Scientist: What is the target, and where is the site?

Colleague: It is the abasic site processing protein from Pseudidiomarina, possibly just one domain. The site spans several strands and neighbouring loops.

Scientist: The target sequence is: MCGRMNVIAAPITQYLQEQLGLDFQTVDNSDLRPTQRVDVIMSSQRGLLQVTTHWGIQPTWAKHALINAKVETAAQKTTFKRAYAESRCLIPVSGWYEWRLENERKQKYLFSARNQQPLLMAGIVFKGKQGPELVTFTTAPTPTCAVYHDRMPLIIPSQHIDYWFNSTPAQLDAVARHVEDDAIAVERA

The starting binder, a nanobody numbered sequentially along its chain, is: EVQLLESGGGLVQPGGSLRLSCAASGRTSSLYMMGWFRQAPGKGREFVATILIVLGFTYYGDSVKGRFTISRDNSKNTAYLQMNSLRAEDTAVYYCAAISNPAIYLPPPSSYQYWGQGTQVTVSS

Colleague: All structures and outcomes here are unverified predictions, computed rather than measured. Each mutant is built from, and compared with, the incumbent, the best binder so far.

Scientist: Binder Tyr59, in CDR2, rests against target Lys127 and Gly131. Does p.Tyr59Glu improve predicted complementarity?

Colleague: No, predicted binding worsens. The mutant cannot be placed reliably. Despite the nearby lysine, a negative charge seems a poor substitute for the ring.

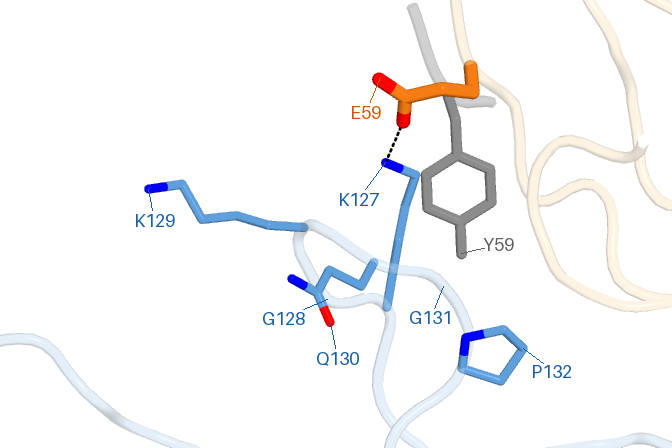
The p.Tyr59Glu site beside target Lys127 to Pro132, with the old side chain gray, the new orange and the target blue. Throughout, dashed lines are the polar contacts of just the one model drawn; the text follows the consensus of the predictions, so the two can differ.

Scientist: Take p.Tyr59Thr with p.Pro102Arg and p.Ile104Leu. In CDR3, Pro102 touches target Gln50, and Ile104 meets target Arg37 and Thr52. Does the modelled complex tighten or loosen?

Colleague: It loosens greatly, leaving no dependable pose. Losing the ring may contribute, but the mutations cannot be separated.

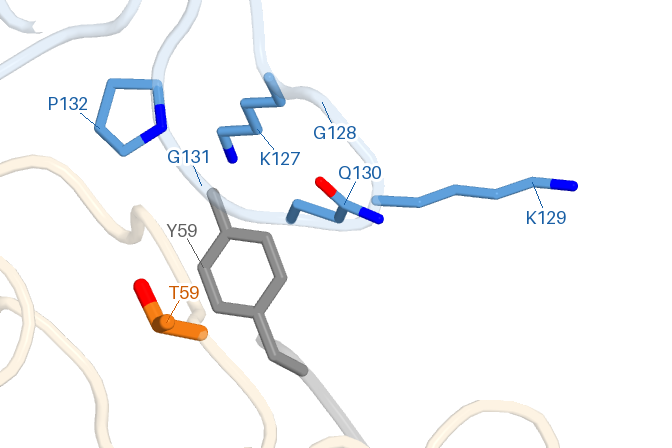
The p.Tyr59Thr site beside target Lys127 to Pro132.

Scientist: CDR3's Tyr105 lies against target His54 and Gln130. Does p.Tyr105Arg with p.Tyr59Phe weaken or strengthen the predicted association?

Colleague: It weakens it sharply, and the binder's placement is uncertain. Either tyrosine could matter.

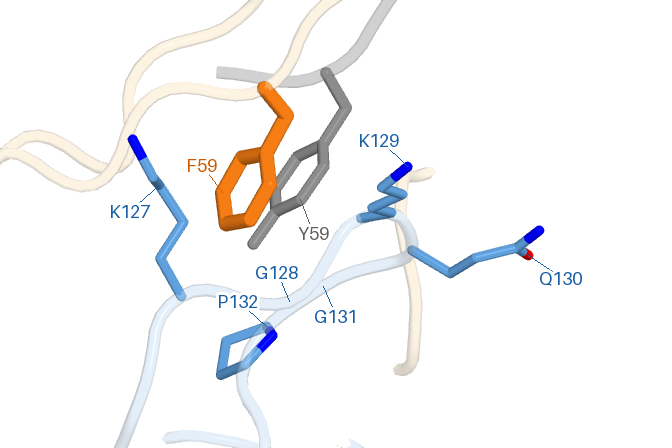
The p.Tyr59Phe site beside target Lys127 to Pro132.

Scientist: CDR2's Leu55 touches target Met42 and Pro132. Is the predicted fit better with p.Leu55Asp and p.Tyr59Asn?

Colleague: No, it is far worse, again without a trustworthy pose. Charge against those nonpolar residues could be costly, as could losing Tyr59.

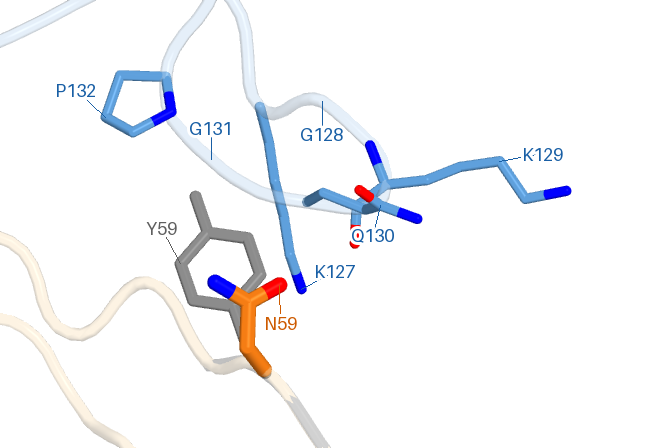
The p.Tyr59Asn site, overlaid on the earlier design's pose, beside target Lys127 to Pro132.

Scientist: CDR2's Phe57 sits against target Phe126, Lys127 and Pro132, while CDR3's Ala103 grazes target Thr52. Do p.Phe57Trp and p.Ala103Thr tighten or loosen the modelled complex?

Colleague: They tighten it, making a new incumbent. Trp57 adds target Val125, while Thr103 only brushes target Arg37 and Thr52. Binder Leu52 loses target Pro132, and Leu55 loses target Met42. The broader ring plausibly helps, though it is not tested alone.

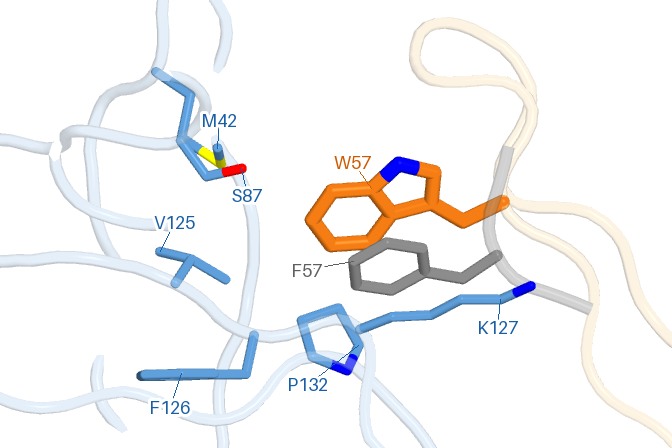
The p.Phe57Trp site with target Val125, Phe126, Lys127 and Pro132.

Scientist: Val54, in CDR2, touches target Leu49. Does p.Val54Asp weaken or strengthen the expected association?

Colleague: It strengthens it and is carried forward. Asp54 keeps that contact and forms a salt bridge with target Arg46, the likely source of the gain.

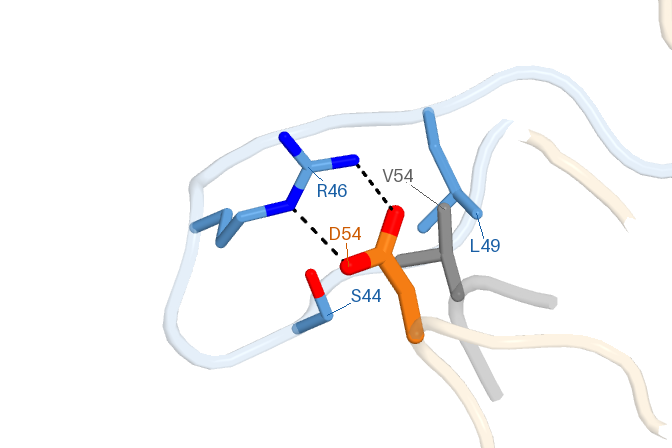
The p.Val54Asp site with target Ser44, Arg46 and Leu49.

Scientist: Thr103 now hydrogen-bonds through its backbone to target Thr52. Does p.Thr103Arg improve modelled complementarity?

Colleague: Yes, predicted binding improves, and the mutation stays. Arg103 forms a salt bridge with target Asp39, lies along target Gln25 and Val27, and hydrogen-bonds to Gln25's backbone. Binder Pro102 and Tyr105 gain hydrogen bonds to the backbone of target Thr52 and Pro132, respectively. Arginine's reach and charge probably anchor CDR3.

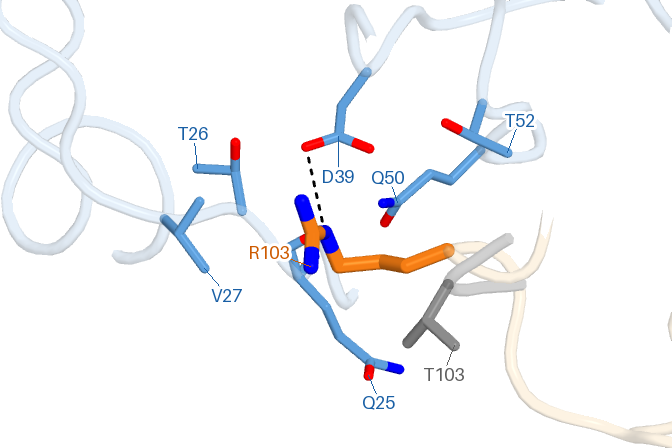
The p.Thr103Arg site with target Gln25, Val27 and Asp39.

Scientist: CDR2's Thr58 hydrogen-bonds through its backbone to target Lys127. Does p.Thr58Ala, with p.Arg103Tyr at that salt bridge, tighten or loosen the modelled complex?

Colleague: It loosens it. Ala58 keeps its bond, but Tyr103 trades arginine's contacts for a backbone bond to target Arg37. Binder Tyr32 and Pro102 also lose contacts. I suspect the missing salt bridge.

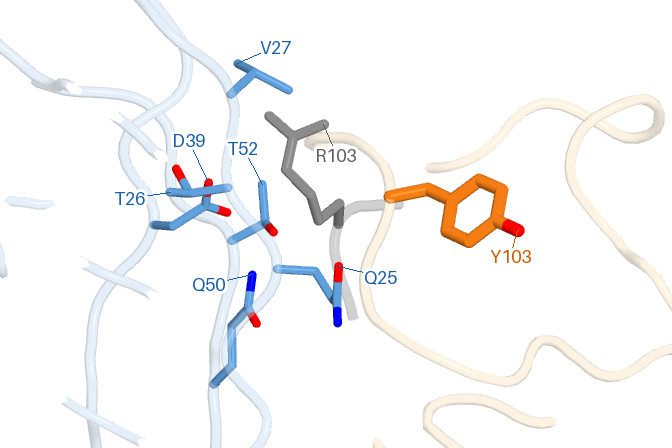
The p.Arg103Tyr site with target Gln25, Val27 and Asp39.

Scientist: Consider p.Ser29Ala, p.Tyr59Met and p.Leu106Phe. CDR1's Ser29 backbone bonds to target Arg46, and CDR3's Leu106 touches target Gln130. Tyr59 now lines target Lys127 and Lys129 to Gly131, hydrogen-bonding to Lys127's backbone. Is the predicted association weaker or stronger?

Colleague: Much weaker, with no reliable pose. Methionine lacks tyrosine's ring and hydroxyl, although the other mutations may contribute.

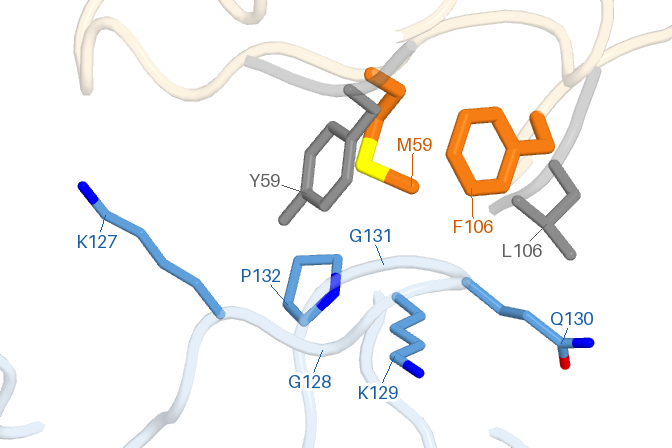
The p.Tyr59Met and p.Leu106Phe sites beside target Lys127 to Pro132.

Scientist: Does p.Tyr59Phe alone, against that same loop, improve predicted complementarity?

Colleague: No, predicted binding worsens greatly. Phe59 touches target Lys127, Gly131 and Pro132, but its hydrogen bond is gone, as are backbone bonds from binder Thr58 and Pro102. Only the hydroxyl is removed, so a ring alone appears insufficient.

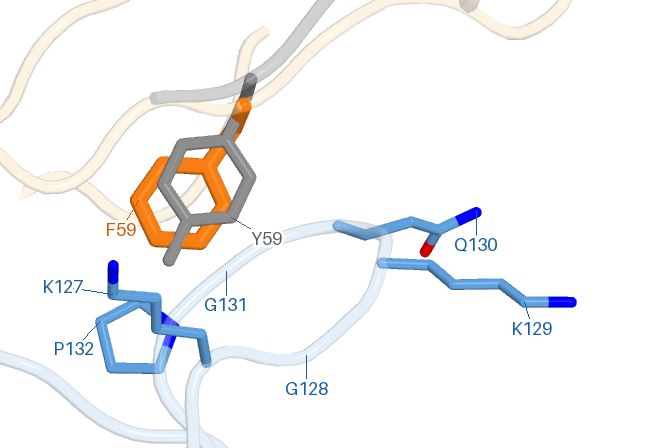
The p.Tyr59Phe site beside target Lys127 to Pro132.

Scientist: Try p.Leu52Tyr, p.Thr58Pro and p.Pro107Gly. CDR2's Leu52 again touches target Pro132, Thr58 bonds to target Lys127, and CDR3's Pro107 has no stable contact. Does the modelled complex tighten or loosen?

Colleague: It tightens, and all three are kept. Tyr52 still meets target Pro132, Pro58 keeps the backbone bond while nestling against target Lys127, and Gly107 stays clear. Binder Leu55 gains target Val51. Proline might steady CDR2, but credit cannot be assigned.

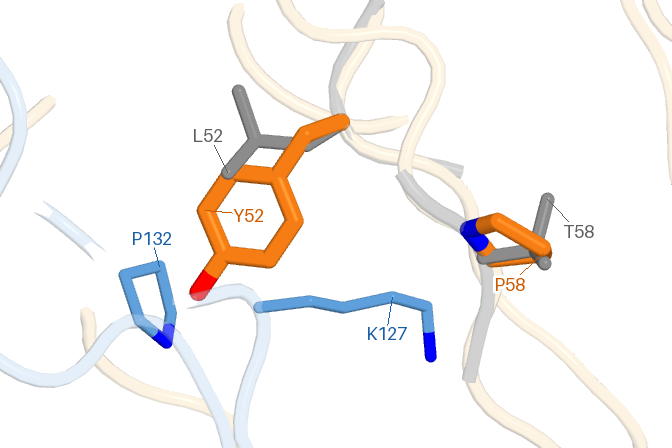
The p.Thr58Pro and p.Leu52Tyr sites with target Lys127 and Pro132.

Scientist: Arg103 pairs with target Asp39, and Leu106 touches target Gln130. Do p.Arg103Leu and p.Leu106Phe weaken or strengthen the expected association?

Colleague: They weaken it severely. Phe106 adds target Gly131, but Leu103 merely grazes target Thr52, and binder Tyr32, Pro102 and Tyr105 lose contacts. This again suggests that position 103 needs its charge.

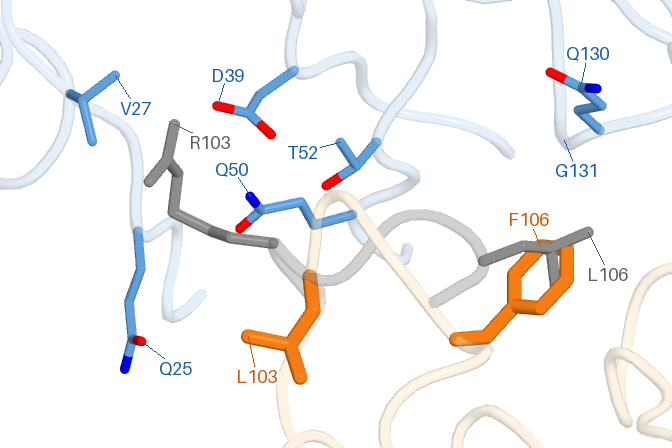
The p.Arg103Leu and p.Leu106Phe sites with target Gln25, Asp39, Gln130 and Gly131.

Scientist: Ser29 bonds to target Arg46, and CDR3's Asn101 skims target Gln25. Do p.Ser29Gly and p.Asn101Arg improve the predicted fit?

Colleague: No, it becomes far worse. Gly29 loses its bond, and Arg101 still only skims. Binder Ile104 gains packing, but Tyr32 lets go of target Val51 and Thr52. Glycine may make CDR1 too flexible, though arginine could share the blame.

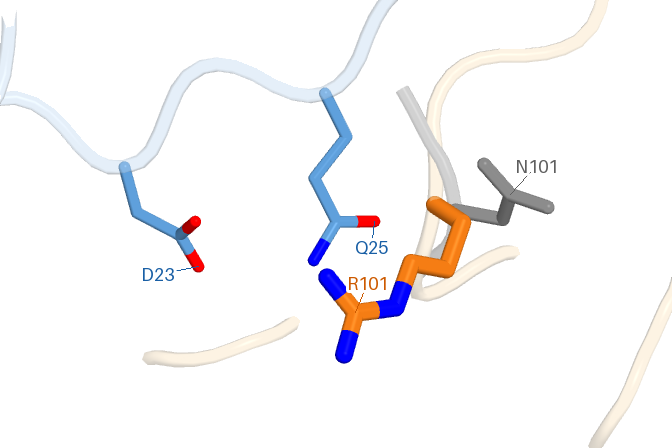
The p.Asn101Arg site with target Asp23 and Gln25.

Scientist: CDR1's Met33 has no lasting contact, Ile104 now grazes target Thr52, and Leu106 touches target Gln130. Do p.Met33Ala, p.Ile104Phe and p.Leu106Pro tighten or loosen the modelled complex?

Colleague: Neither; it is about unchanged, so the incumbent stands. Ala33 stays clear, Phe104 and Pro106 make only glancing contact, and binder Ser29 and Tyr32 lose hydrogen bonds. The contacts don't explain why this costs so little.

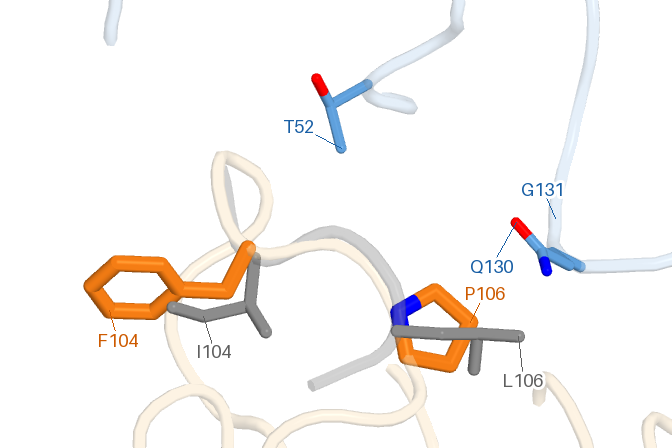
The p.Leu106Pro and p.Ile104Phe sites with target Thr52, Gln130 and Gly131.

Scientist: Trp57 now covers target Ser87, Val125 to Lys127, and Pro132. Does p.Trp57Tyr, with p.Leu106Arg beside target Gln130, weaken or strengthen the predicted association?

Colleague: It weakens it greatly, and no convincing pose emerges. Tyrosine may fill that patch less well, or arginine may be unwelcome near the lysine-bearing loop.

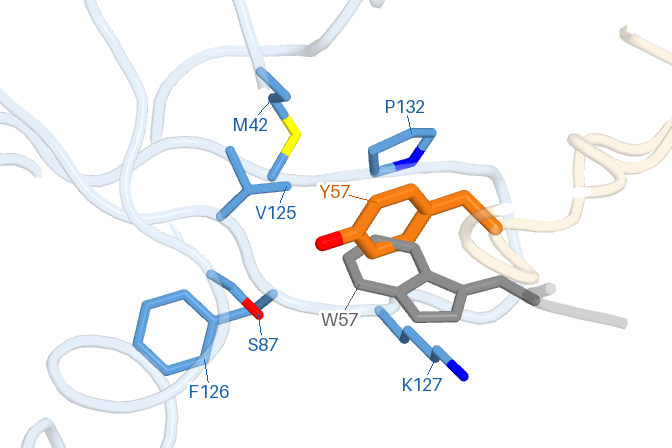
The p.Trp57Tyr site with target Ser87, Val125 to Lys127, and Pro132.

Scientist: Does p.Ser29Tyr, at the backbone bond to target Arg46, improve modelled complementarity?

Colleague: No, predicted binding is essentially unchanged, and serine stays. Tyr29 keeps the bond, presumably because it needs no particular side-chain group.

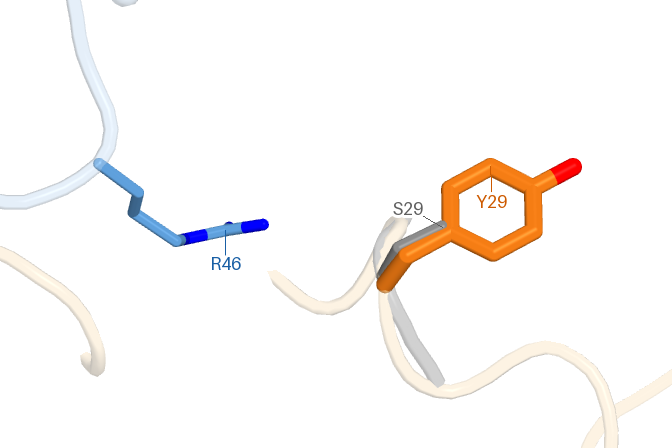
The p.Ser29Tyr site with target Arg46.

Scientist: Pro58 touches and hydrogen-bonds to target Lys127. Does p.Pro58Asp tighten or loosen the modelled complex?

Colleague: Neither, so proline remains. Asp58 keeps the backbone bond and swaps packing for a salt bridge with that lysine, perhaps an even trade.

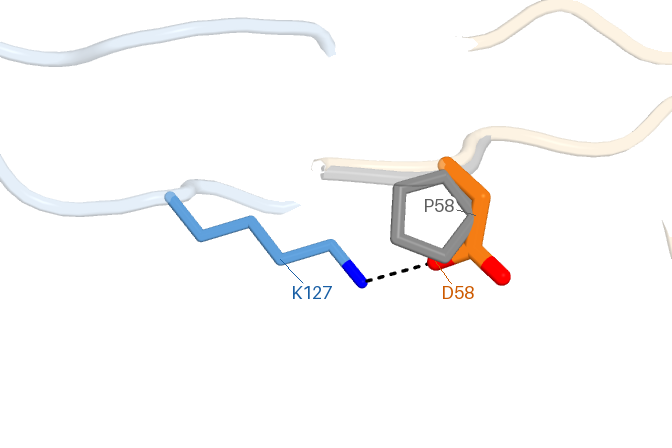
The p.Pro58Asp site with target Lys127.

Scientist: Which design is best overall?

Colleague: The incumbent, carrying p.Leu52Tyr, p.Val54Asp, p.Phe57Trp, p.Thr58Pro, p.Ala103Arg and p.Pro107Gly. It is predicted to bind far better than the start, with a confidently modelled interface.

Its sequence is: EVQLLESGGGLVQPGGSLRLSCAASGRTSSLYMMGWFRQAPGKGREFVATIYIDLGWPYYGDSVKGRFTISRDNSKNTAYLQMNSLRAEDTAVYYCAAISNPRIYLGPPSSYQYWGQGTQVTVSS

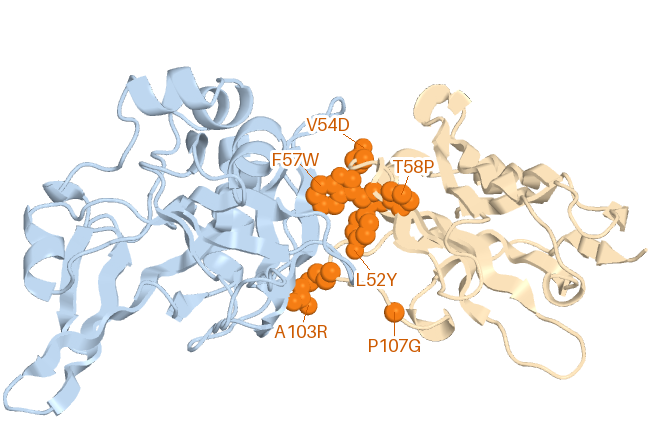
The whole final complex, with the target pale blue, the binder pale orange and side chains differing from the start as orange spheres.

Scientist: What does this target want from a binder?

Colleague: The predictions favor aromatics around the target's Lys127 to Pro132 loop: Tyr59 with its hydroxyl and, less certainly, Trp57 and Tyr105. They also favor complementary charges, with binder Asp54 facing target Arg46 and binder Arg103 facing target Asp39. Binder Tyr32 and Leu55 supply packing against target Val51.

Binder positions 29 and 58 bond through the backbone and allow some variety, and a new salt bridge need not help. The predictions argue most clearly against replacing Tyr59, even with phenylalanine. On evidence from combined mutations, they also discourage removing the charge at 103, shrinking Trp57, or placing aspartate at 55 or glycine at 29.